# Designing a minibinder for a Veillonella PHP domain-containing protein

Target, a PHP domain-containing protein from Veillonella: MAVDFHMHTTYSDGTMSPKALASLAYKRQVTTIAITDHDEIGGGVWLREHPVDGVTVVPGVEFSATFHGKDVHILGYAIDTANKRLLDYIRFFKEERRTRIIKMITKCQQAGYDVSVEDLMTTCGEHASYGRPHLARLLISKGYVADINEAFATVLHPKSPCYVPKFTAHPTDILDIIREAGGTSVLAHPVLIRNDAYVTELLDMAFDGMECYHPKQDEEATARYLTMAKERSLLISGGSDFHGIPHRYPSTLGEFLITPSMVSEFMRALGLRPGV

Starting binder: GSMADLSPEERKRLFKMKVFLRKMLQDYRPRLTKEDFNEILRMINEAQNQEDLVKTFRKMMRSPR

Computed backbone of the complex, before any changes:
Amino acid sequence: MAVDFHMHTTYSDGTMSPKALASLAYKRQVTTIAITDHDEIGGGVWLREHPVDGVTVVPGVEFSATFHGKDVHILGYAIDTANKRLLDYIRFFKEERRTRIIKMITKCQQAGYDVSVEDLMTTCGEHASYGRPHLARLLISKGYVADINEAFATVLHPKSPCYVPKFTAHPTDILDIIREAGGTSVLAHPVLIRNDAYVTELLDMAFDGMECYHPKQDEEATARYLTMAKERSLLISGGSDFHGIPHRYPSTLGEFLITPSMVSEFMRALGLRPGV
Amino acid sequence: GSMADLSPEERKRLFKMKVFLRKMLQDYRPRLTKEDFNEILRMINEAQNQEDLVKTFRKMMRSPR
């Protein structure tokens, strides 16, 4: 039996609906999951109302923050999805991200790319918490770039004339929102911050845990973050960061294996049984 | 930038965000000082772009007791 606490649906930048993703989890024997869409809770809420037999779904979200000019992601788990501050935050930043993406589409058009807001909405859906990955998929589909890596290295690079800065909350604001919603906060994939001094500064804030198991974290990085988490008595979590994008590892749920024993204290903190 | 630099769609979105923030401000009124309430209202009214509104939202989220 496997678990996975980090994945995305069409509510943000994943390619699978919440229903399809939960059905895949059942097929792959990943029996406890969290839907952690970018700045979005709708996928997990939908599955609570439309459960898939044999799959436990934890309410989740992946918030975006900025720290020392770096993108930082903060996961929230077992949150009260009716909490007013949480909903106000999500609604405000959904509109902010939509405004940002519309500006970027305008800049792409001025640079000669035949893309539109309608194209984006058709590709990604109205529920999406829009970001650069959505525009990247559109640029790929139109043949302007070969893959996500090329999109971010060229058209969507921060120095590109097509780029618009992302405005995010400070990490401590996000931690306060998760706490008010009764949730558990986790620093996502610390390797992607690419500065362990910044990771240390972030962990000095009131995080509950750290995502030590992630596909981008090799054996050495995993061991390093496990040590950091243990020294601080932080919960240890793990997730595949599955998006369902062709040619991107993992290609399916359960391929990046996480067992209940790897994350047992984290599961207990969420009110789950780690099992045998 | 200013309102004059915004596309029609950007202006529409800015207006929607101001309406949302004003409603939120009234909801949070009991948890705000009079000084903070007045300053946040001024920031909403004077906002010229998305950056101004994000700054306003950050202040509003940090101001309640």
């Amino acid at each position: 039996m496997a678990v996975d606490f980090h994945m995305h649906t069409t509510y943000s930048d994943g390619t699978m609906s919440p229903k399809a993703l939960a059905s895949l989890a059942y097929k792959r024997q990943v029996t406890t999951i969290a839907i952690t869409d970018h700045d979005e809770i709708g996928g997990g809420v939908w599955l609570r109302e439309h459960p898939v037999d044999g799959v436990t779904v934890v309410p989740g979200v992946e918030f975006s923050a900025t720290f020392h000019g770096k993108d930082v992601h903060i996961l929230g788990y077992a949150i009260d999805t009716a909490n007013k501050r949480l909903l106000d935050y999500i609604r405000f930043f959904k509109e902010e991200r939509r405004t940002r993406i519309i500006k970027m589409i305008t800049k792409c058009q001025q640079a000669g790319y035949d893309v539109s807001v309608e194209d984006l909405m058709t590709t990604c859906g109205e529920h999406a918490s829009y970001g650069r990955p959505h525009l990247a998929r559109l640029l790929i589909s139109k043949g302007y770039v070969a893959d996500i890596n090329e999109a971010f290295a060229t058209v969507l690079h921060p120095k590109s004339p097509c780029y618009v800065p992302k405005f995010t909350a400070h990490p401590t604001d996000i931690l306060d929102i998760i706490r008010e919603a009764g949730g558990t906060s986790v620093l996502a994939h610390p390797v992607l911050i690419r500065n362990d001094a910044y990771v240390t500064e972030l962990l000095d804030m009131a995080f509950d845990g750290m995502e030590c198991y992630h596909p981008k974290q090799d054996e050495e990085a995993t061991a390093r973050y496990l040590t950091m988490a243990k020294e601080r008595s932080l919960l240890i979590s793990g997730g595949s960061d599955f998006h369902g994008i062709p040619h991107r590892y993992p290609s399916t749920l359960g391929e990046f294996l996480i067992t209940p024993s790897m994350v047992s204290e984290f599961m207990r903190a969420l009110g789950l049984r780690p099992g045998v | 930038g200013s309102m004059a630099d915004l596309s029609p769609e950007e202006r529409k979105r800015l207006f929607k965000m101001k309406v949302f923030l004003r409603k939120m401000l009234q909801d949070y009124r009991p948890r705000l000082t009079k000084e903070d309430f007045n300053e946040i209202l001024r920031m909403i009214n004077e906002a010229q772009n998305q950056e101004d509104l994000v700054k306003t939202f950050r202040k509003m989220m940090r101001s309640p007791r």

All structures and binding effects here come from computation, not from measurement.

## The binder's first and third helices

Q: The starting binder, our first template, has no reliably modelled pose, so the partners of its Met61 in helix 3 are unknown. What does Met61Asp do to the strength of the complex?

A: It is predicted to weaken it. The mutant has no reliable pose either, so contacts cannot explain the result. Met61 stays.

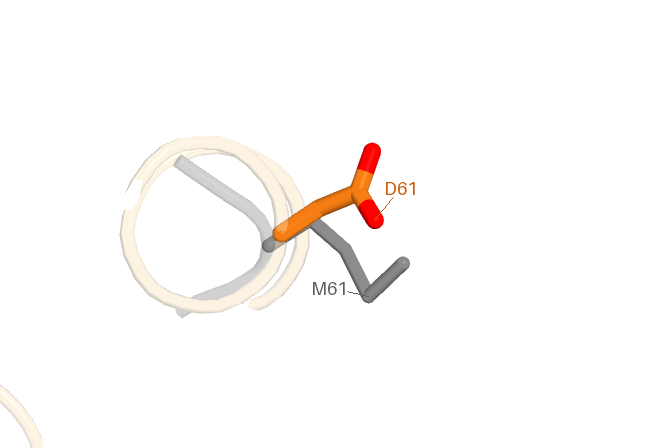
Met61Asp, with the old binder overlaid on the new pose and no target residue near enough to draw; close-ups show old side chains in gray, new ones in orange and target residues in blue. In every panel, a dashed line is a polar contact in that particular model; some don't hold up in repeat predictions, and the text doesn't count them.

Q: The partners of the binder's Tyr28, in helix 1, are equally uncertain. Statement: Tyr28Phe would impair recognition of the target. True?

A: True, according to the prediction. The swap removes a hydroxyl group, but with the pose still unsettled, no particular lost bond can be blamed. Tyr28 stays.

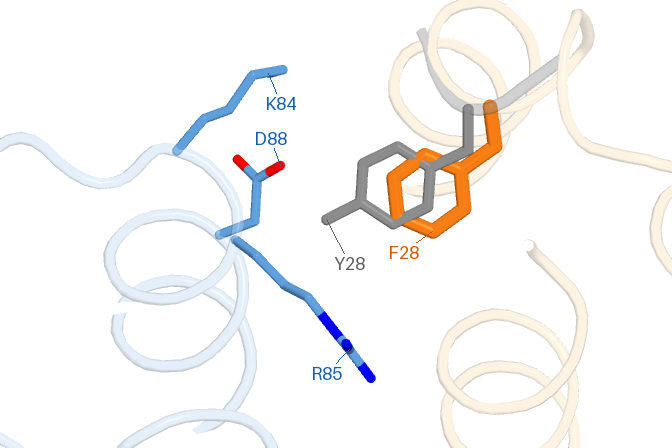
Tyr28Phe with the target's Lys84, Arg85 and Asp88.

Q: The binder's Val54, in helix 3, also has no dependable contacts. Is binding lower or higher after Val54Arg?

A: Higher, in the model, and a credible pose emerges. Arg54 lies against the target's Glu96 and Phe167, forms a salt bridge with Glu96 and hydrogen-bonds to the backbone of Pro165. Its long, positively charged side chain probably provides an anchor that valine cannot. This mutant becomes the template.

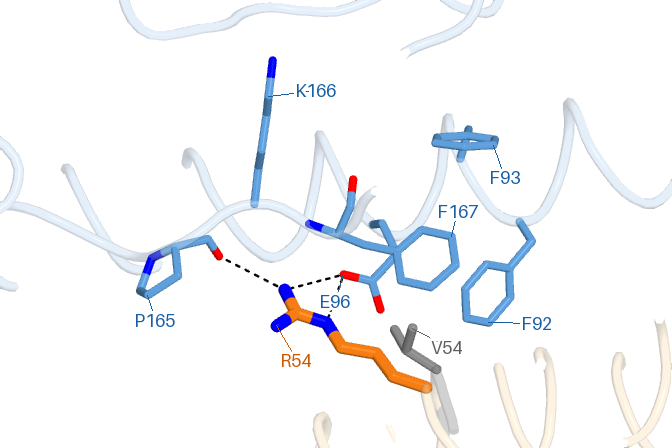
Val54Arg with target residues including Phe92, Glu96, Pro165 and Phe167.

Q: The binder's Leu21, in helix 1, rests on the target's Phe92, and its Arg62, in helix 3, pairs with the target's Asp173. Could you advise me whether Leu21Gly with Arg62Lys weakens or strengthens the grip?

A: The predicted grip is far weaker, and the pose becomes uncertain again. Glycine removes a hydrophobic contact and tends to destabilize helices, while lysine keeps the charge but offers fewer hydrogen bonds than arginine. Either could contribute, and neither swap is kept.

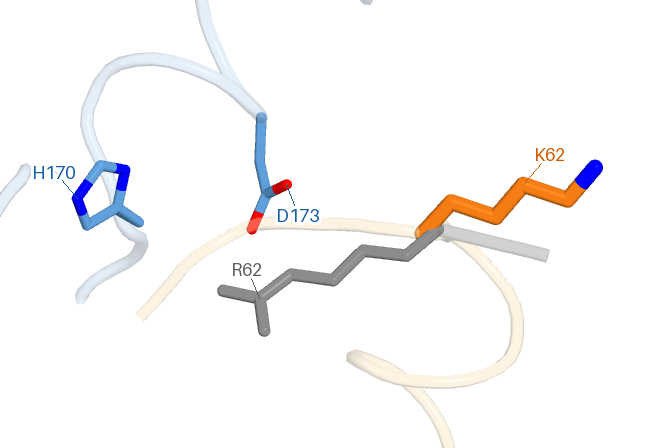
Arg62Lys with the target's His170 and Asp173, the mutant overlaid on the template's pose.

## Helix 1 near the target's Phe92 and Ile102

Q: The binder's Arg13 touches the target's Arg98, Thr99 and Ile102, placing two positive charges close together. Its Phe20 touches the target's Asp88, Arg91 and Phe92. What do Arg13Gln and Phe20Met together do to the strength of the complex?

A: They strengthen it greatly in the prediction. Gln13 keeps the same neighbors and adds hydrogen bonds to Thr99 and to the side chain and backbone of Glu95. Met20 lies against Arg91, Phe92 and Glu95. Elsewhere, the binder's Met24 reaches Arg91, and its Tyr28 and Phe57 reach Asp88, while its Tyr28 and Arg31 leave Arg85 and Arg31 loses a salt bridge to Glu180.

Relief of charge repulsion and a more flexible residue at position 20 may both help, but their shares cannot be separated. Both swaps enter the template.

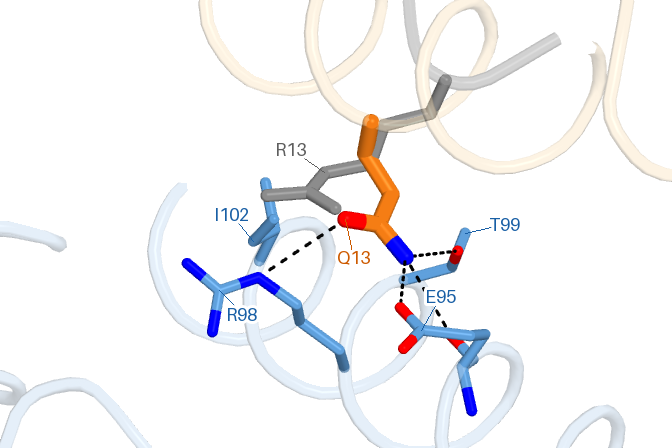
Arg13Gln with the target's Glu95, Arg98, Thr99 and Ile102.

Q: The binder's Glu9 touches the target's Val117. Statement: Glu9Leu would impair recognition. True?

A: Not true; recognition is expected to improve. Leu9 touches both Val117 and Ile102, a hydrophobic pair that probably suits leucine better than a charged side chain. The gain comes even though the binder's Arg31 moves back near the target's like-charged Arg85. Leu9 joins the template.

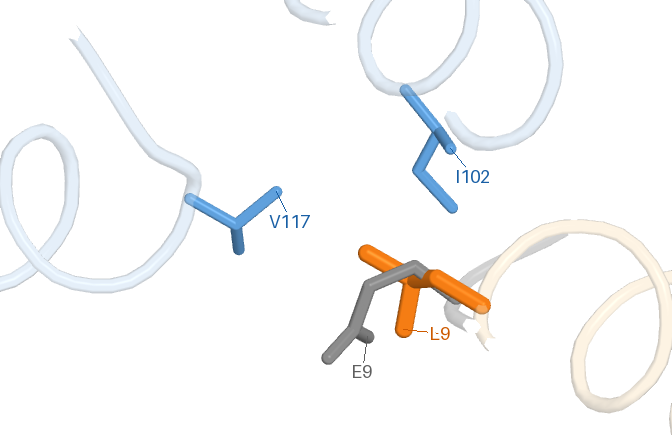
Glu9Leu with the target's Ile102 and Val117.

## The two ends of the interface

Q: In the present template, Met61 lies against the target's Arg85 and Tyr89. Is binding lower or higher after Met61Phe?

A: Much lower, by prediction. Phe61 keeps both neighbors, reaches Ile177 and hydrogen-bonds to Arg85 through its own backbone. However, the binder's Phe57 loses contact with Asp88, and its Arg62 loses the salt bridge to Asp173. The rigid ring may disturb how helix 3 sits, at a cost the local gains cannot cover. Met61 stays.

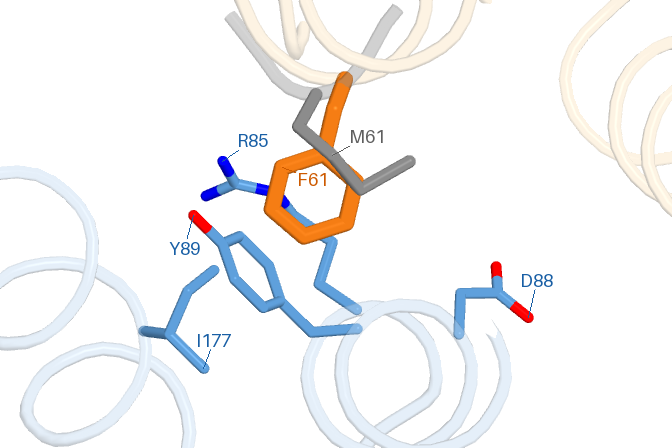
Met61Phe with the target's Arg85, Asp88, Tyr89 and Ile177.

Q: The binder's Leu9 spans the target's Ile102 and Val117. Does Leu9Ala weaken or strengthen the grip?

A: It weakens the modelled grip. Ala9 only grazes Ile102 and no longer reaches Val117. Since leucine outperforms both glutamate and alanine, this position seems to need size as well as hydrophobicity. Leu9 stays.

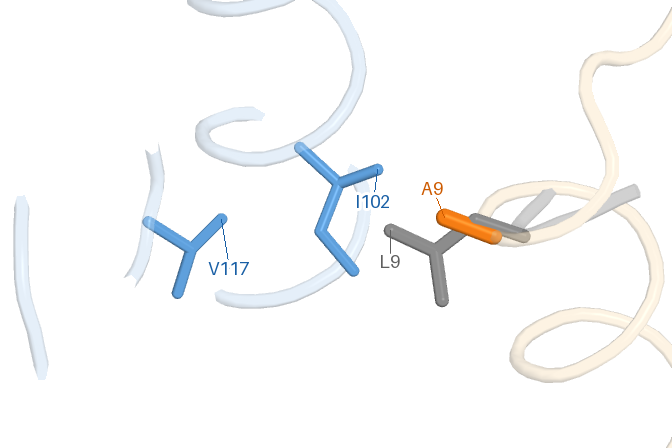
Leu9Ala with the target's Ile102 and Val117.

## Along the target's helical face

Q: The binder's Gln50, in helix 3, touches the target's Glu96 and Thr99 and hydrogen-bonds to Glu96. What does Gln50Phe do to the strength of the complex?

A: Nothing notable is predicted. Phe50 gives up the hydrogen bond and lies against Thr99 and Lys103, while the binder's Met17 picks up contact with Glu96. The new packing may roughly offset the lost bond. The template keeps Gln50.

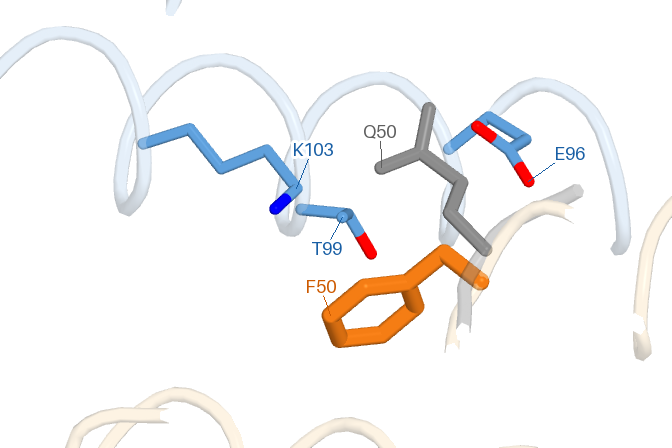
Gln50Phe with the target's Glu96, Thr99 and Lys103.

Q: The binder's Met24, in helix 1, lies against the target's Asp88 and Arg91. Statement: Met24His would impair recognition. True?

A: True; predicted recognition suffers badly. The binder adopts a different pose, with His24 against Phe92, Glu95 and Glu96 and hydrogen-bonded to Glu96. A polar ring probably cannot reproduce the fit of methionine's flexible, nonpolar chain. Met24 stays.

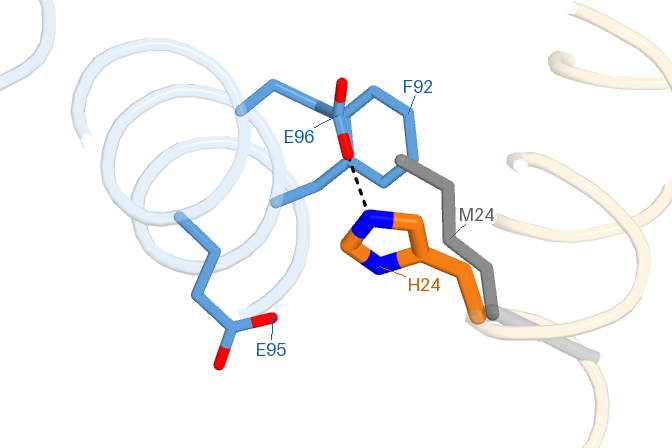
Met24His with the target's Phe92, Glu95 and Glu96, the old binder overlaid on the new pose.

Q: The binder's Tyr28 now rests on the target's Lys84 and Asp88 and hydrogen-bonds to Asp88. Is binding lower or higher after Tyr28Arg?

A: Far lower, as computed. Arg28 makes no lasting contact with the target, and the binder's Arg31 moves away from Arg85. Although Asp88 is acidic, the nearby Lys84 and Arg85 may repel arginine. Given the earlier result with phenylalanine, both the ring and the hydroxyl of tyrosine seem useful. Tyr28 stays.

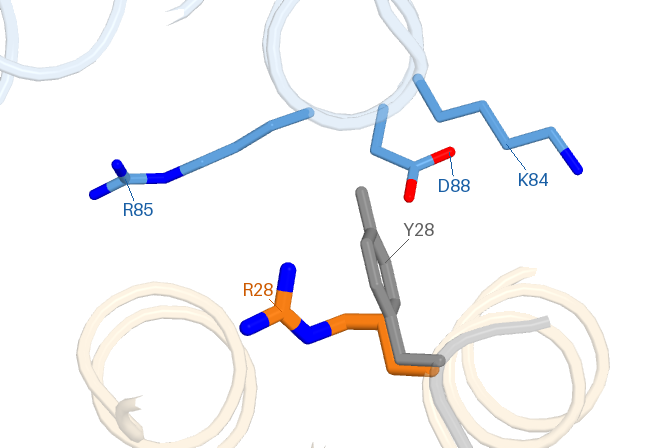
Tyr28Arg with the target's Lys84, Arg85 and Asp88.

Q: The binder's Arg54 touches the target's Phe92 and Phe167 and forms a salt bridge with Glu96. Could you tell me whether Arg54Val weakens or strengthens the grip?

A: It is expected to weaken it. Val54 still touches both phenylalanines, and the binder's Gln50 and Glu51 gain contact with Phe167, as does its Leu53 with Phe92. But the salt bridge is gone, and the binder's Lys16 loses contact with Glu95. Arginine is thus favored in two different templates, probably because it supplies charge pairing as well as packing. Arg54 stays.

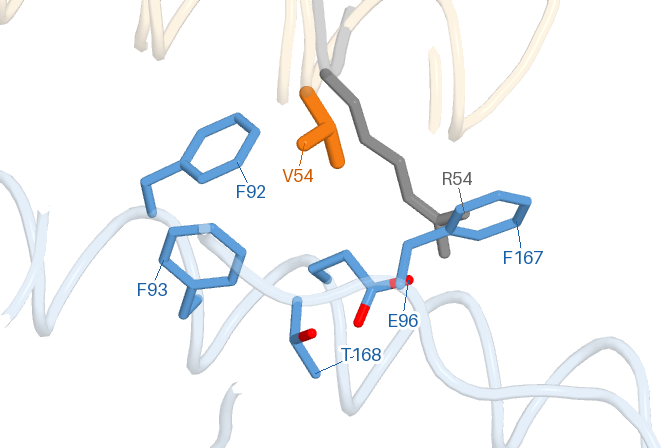
Arg54Val with target residues including Phe92, Glu96 and Phe167.

Q: Back at the binder's Met24, which touches the target's Asp88 and Arg91, what does Met24Arg do to the strength of the complex?

A: It sharply weakens the predicted complex. The pose changes, leaving Arg24 against Phe92 and Glu95. Repulsion from Arg91 could play a part, but histidine also displaces the binder, so the loss of methionine's nonpolar fit is the more general explanation. Met24 stays.

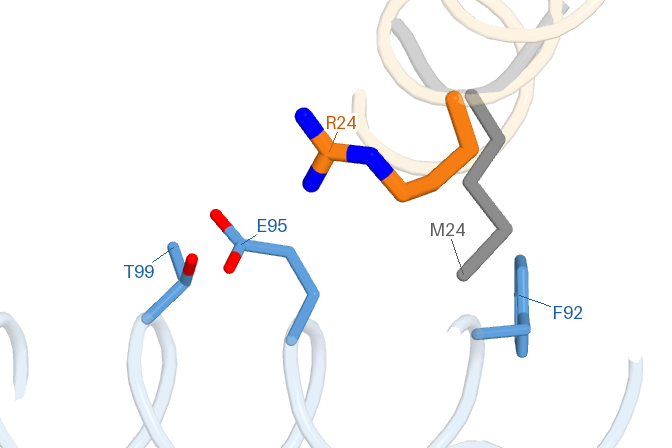
Met24Arg with the target's Phe92, Glu95 and Thr99, the old binder overlaid on the new pose.

## Around the target's Lys84 and Arg85, and the binder's second helix

Q: The binder's Asp27, in helix 1, forms a salt bridge with the target's Lys84. Its Arg31, in the following loop, sits near the target's like-charged Arg85. Statement: Asp27Gln with Arg31Tyr would impair recognition. True?

A: True, and the predicted loss is large. Neither new residue keeps a stable contact with the target, and the binder's Tyr28 no longer packs against Asp88. Losing the salt bridge may outweigh any relief from repulsion, though neither swap is tested alone. Both are dropped.

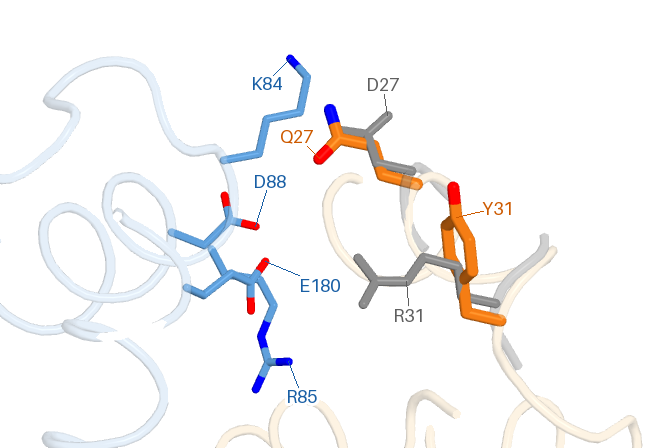
Asp27Gln and Arg31Tyr with the target's Lys84, Arg85, Asp88 and Glu180.

Q: The binder's Met20 touches the target's Arg91, Phe92 and Glu95, and its Met61 touches Arg85 and Tyr89. Is binding lower or higher after Met20Phe with Met61Tyr?

A: Much lower, in the model. Phe20 trades Glu95 for Asp88, and Tyr61 makes the same contacts that Phe61 did. The binder's Met24 loses Arg91, and its Tyr28 and Phe57 lose their packing on Asp88, the very contacts gained when Met20 and Gln13 came in. Either ring could be crowding the interface. Both methionines stay.

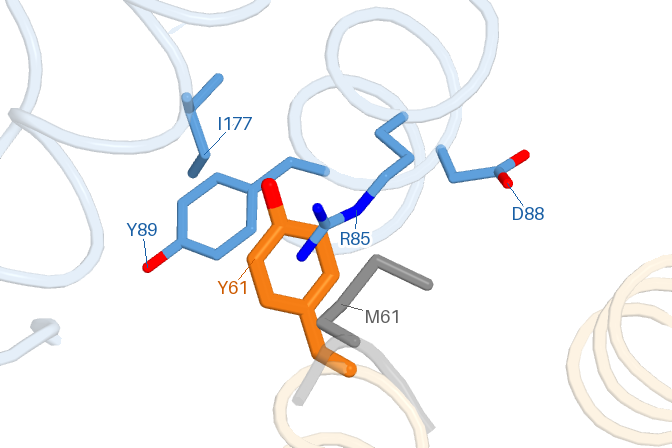
Met61Tyr with the target's Arg85, Asp88, Tyr89 and Ile177.

Q: The binder's Lys34, in helix 2, has no persistent contact with the target. Does Lys34Glu weaken or strengthen the grip?

A: It strengthens the predicted grip. Glu34 makes no persistent contact either, although the binder's Gln50 gains a hydrogen bond to the target's Thr99. The contacts do not clearly explain the gain, which may be an indirect effect of the charge reversal. Glu34 joins the template.

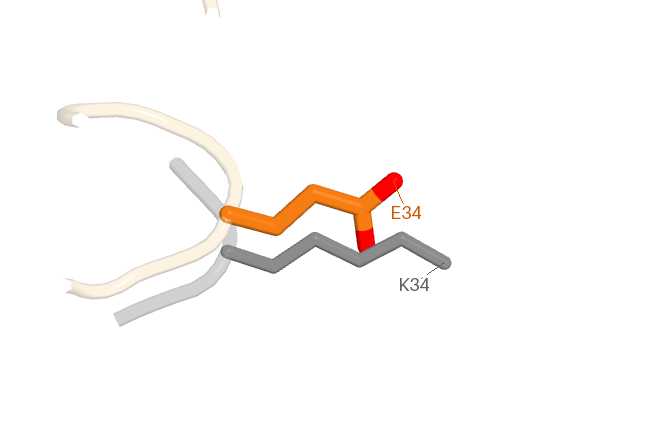
Lys34Glu, with no target residue near enough to draw.

## The complete interface

The best design carries Glu9Leu, Arg13Gln, Phe20Met, Lys34Glu and Val54Arg. It is predicted to bind far better than the starting binder, with a confidently modelled interface.

Final binder: GSMADLSPLERKQLFKMKVMLRKMLQDYRPRLTEEDFNEILRMINEAQNQEDLRKTFRKMMRSPR

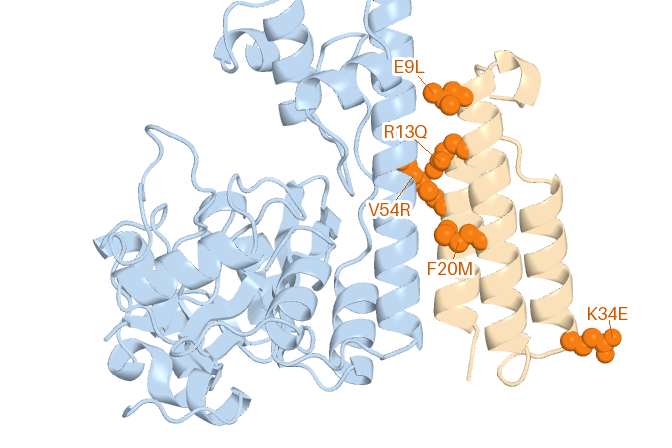
The final complex, with the target in pale blue, the binder in pale orange and side chains that differ from the start as orange spheres.

Q: What does this target want from a binder?

A: The predictions favor two helices laid along the target's helical face from Lys84 to Lys103, with a largely nonpolar center. The binder's Met17, Met20, Leu21 and Phe57 gather around the target's Phe92, flanked by flexible methionines at 24 and 61. At one end, a sizable hydrophobic residue such as Leu9 covers the target's Ile102 and Val117.

Around this center, the predictions favor matched polar groups. The binder's Arg54 pairs with the target's Glu96, its Tyr28 hydrogen-bonds to Asp88, and its neutral Gln13 bonds to Glu95, Arg98 and Thr99. Further salt bridges join the binder's Glu10, Lys16, Asp27 and Arg62 to the target's Lys103, Glu95, Lys84 and Asp173, respectively, though none is tested alone. Position 50 accepts glutamine or phenylalanine, and glutamate is preferred to lysine at 34 for unclear reasons.

The predictions argue against histidine or arginine at 24, arginine or phenylalanine at 28, aspartate or phenylalanine at 61, and short side chains at 9 or 54. Glycine at 21 and aromatic rings at 20 are also suspect, on the evidence of paired swaps. A swap that adds local contacts can still lower predicted binding when its neighbors lose theirs.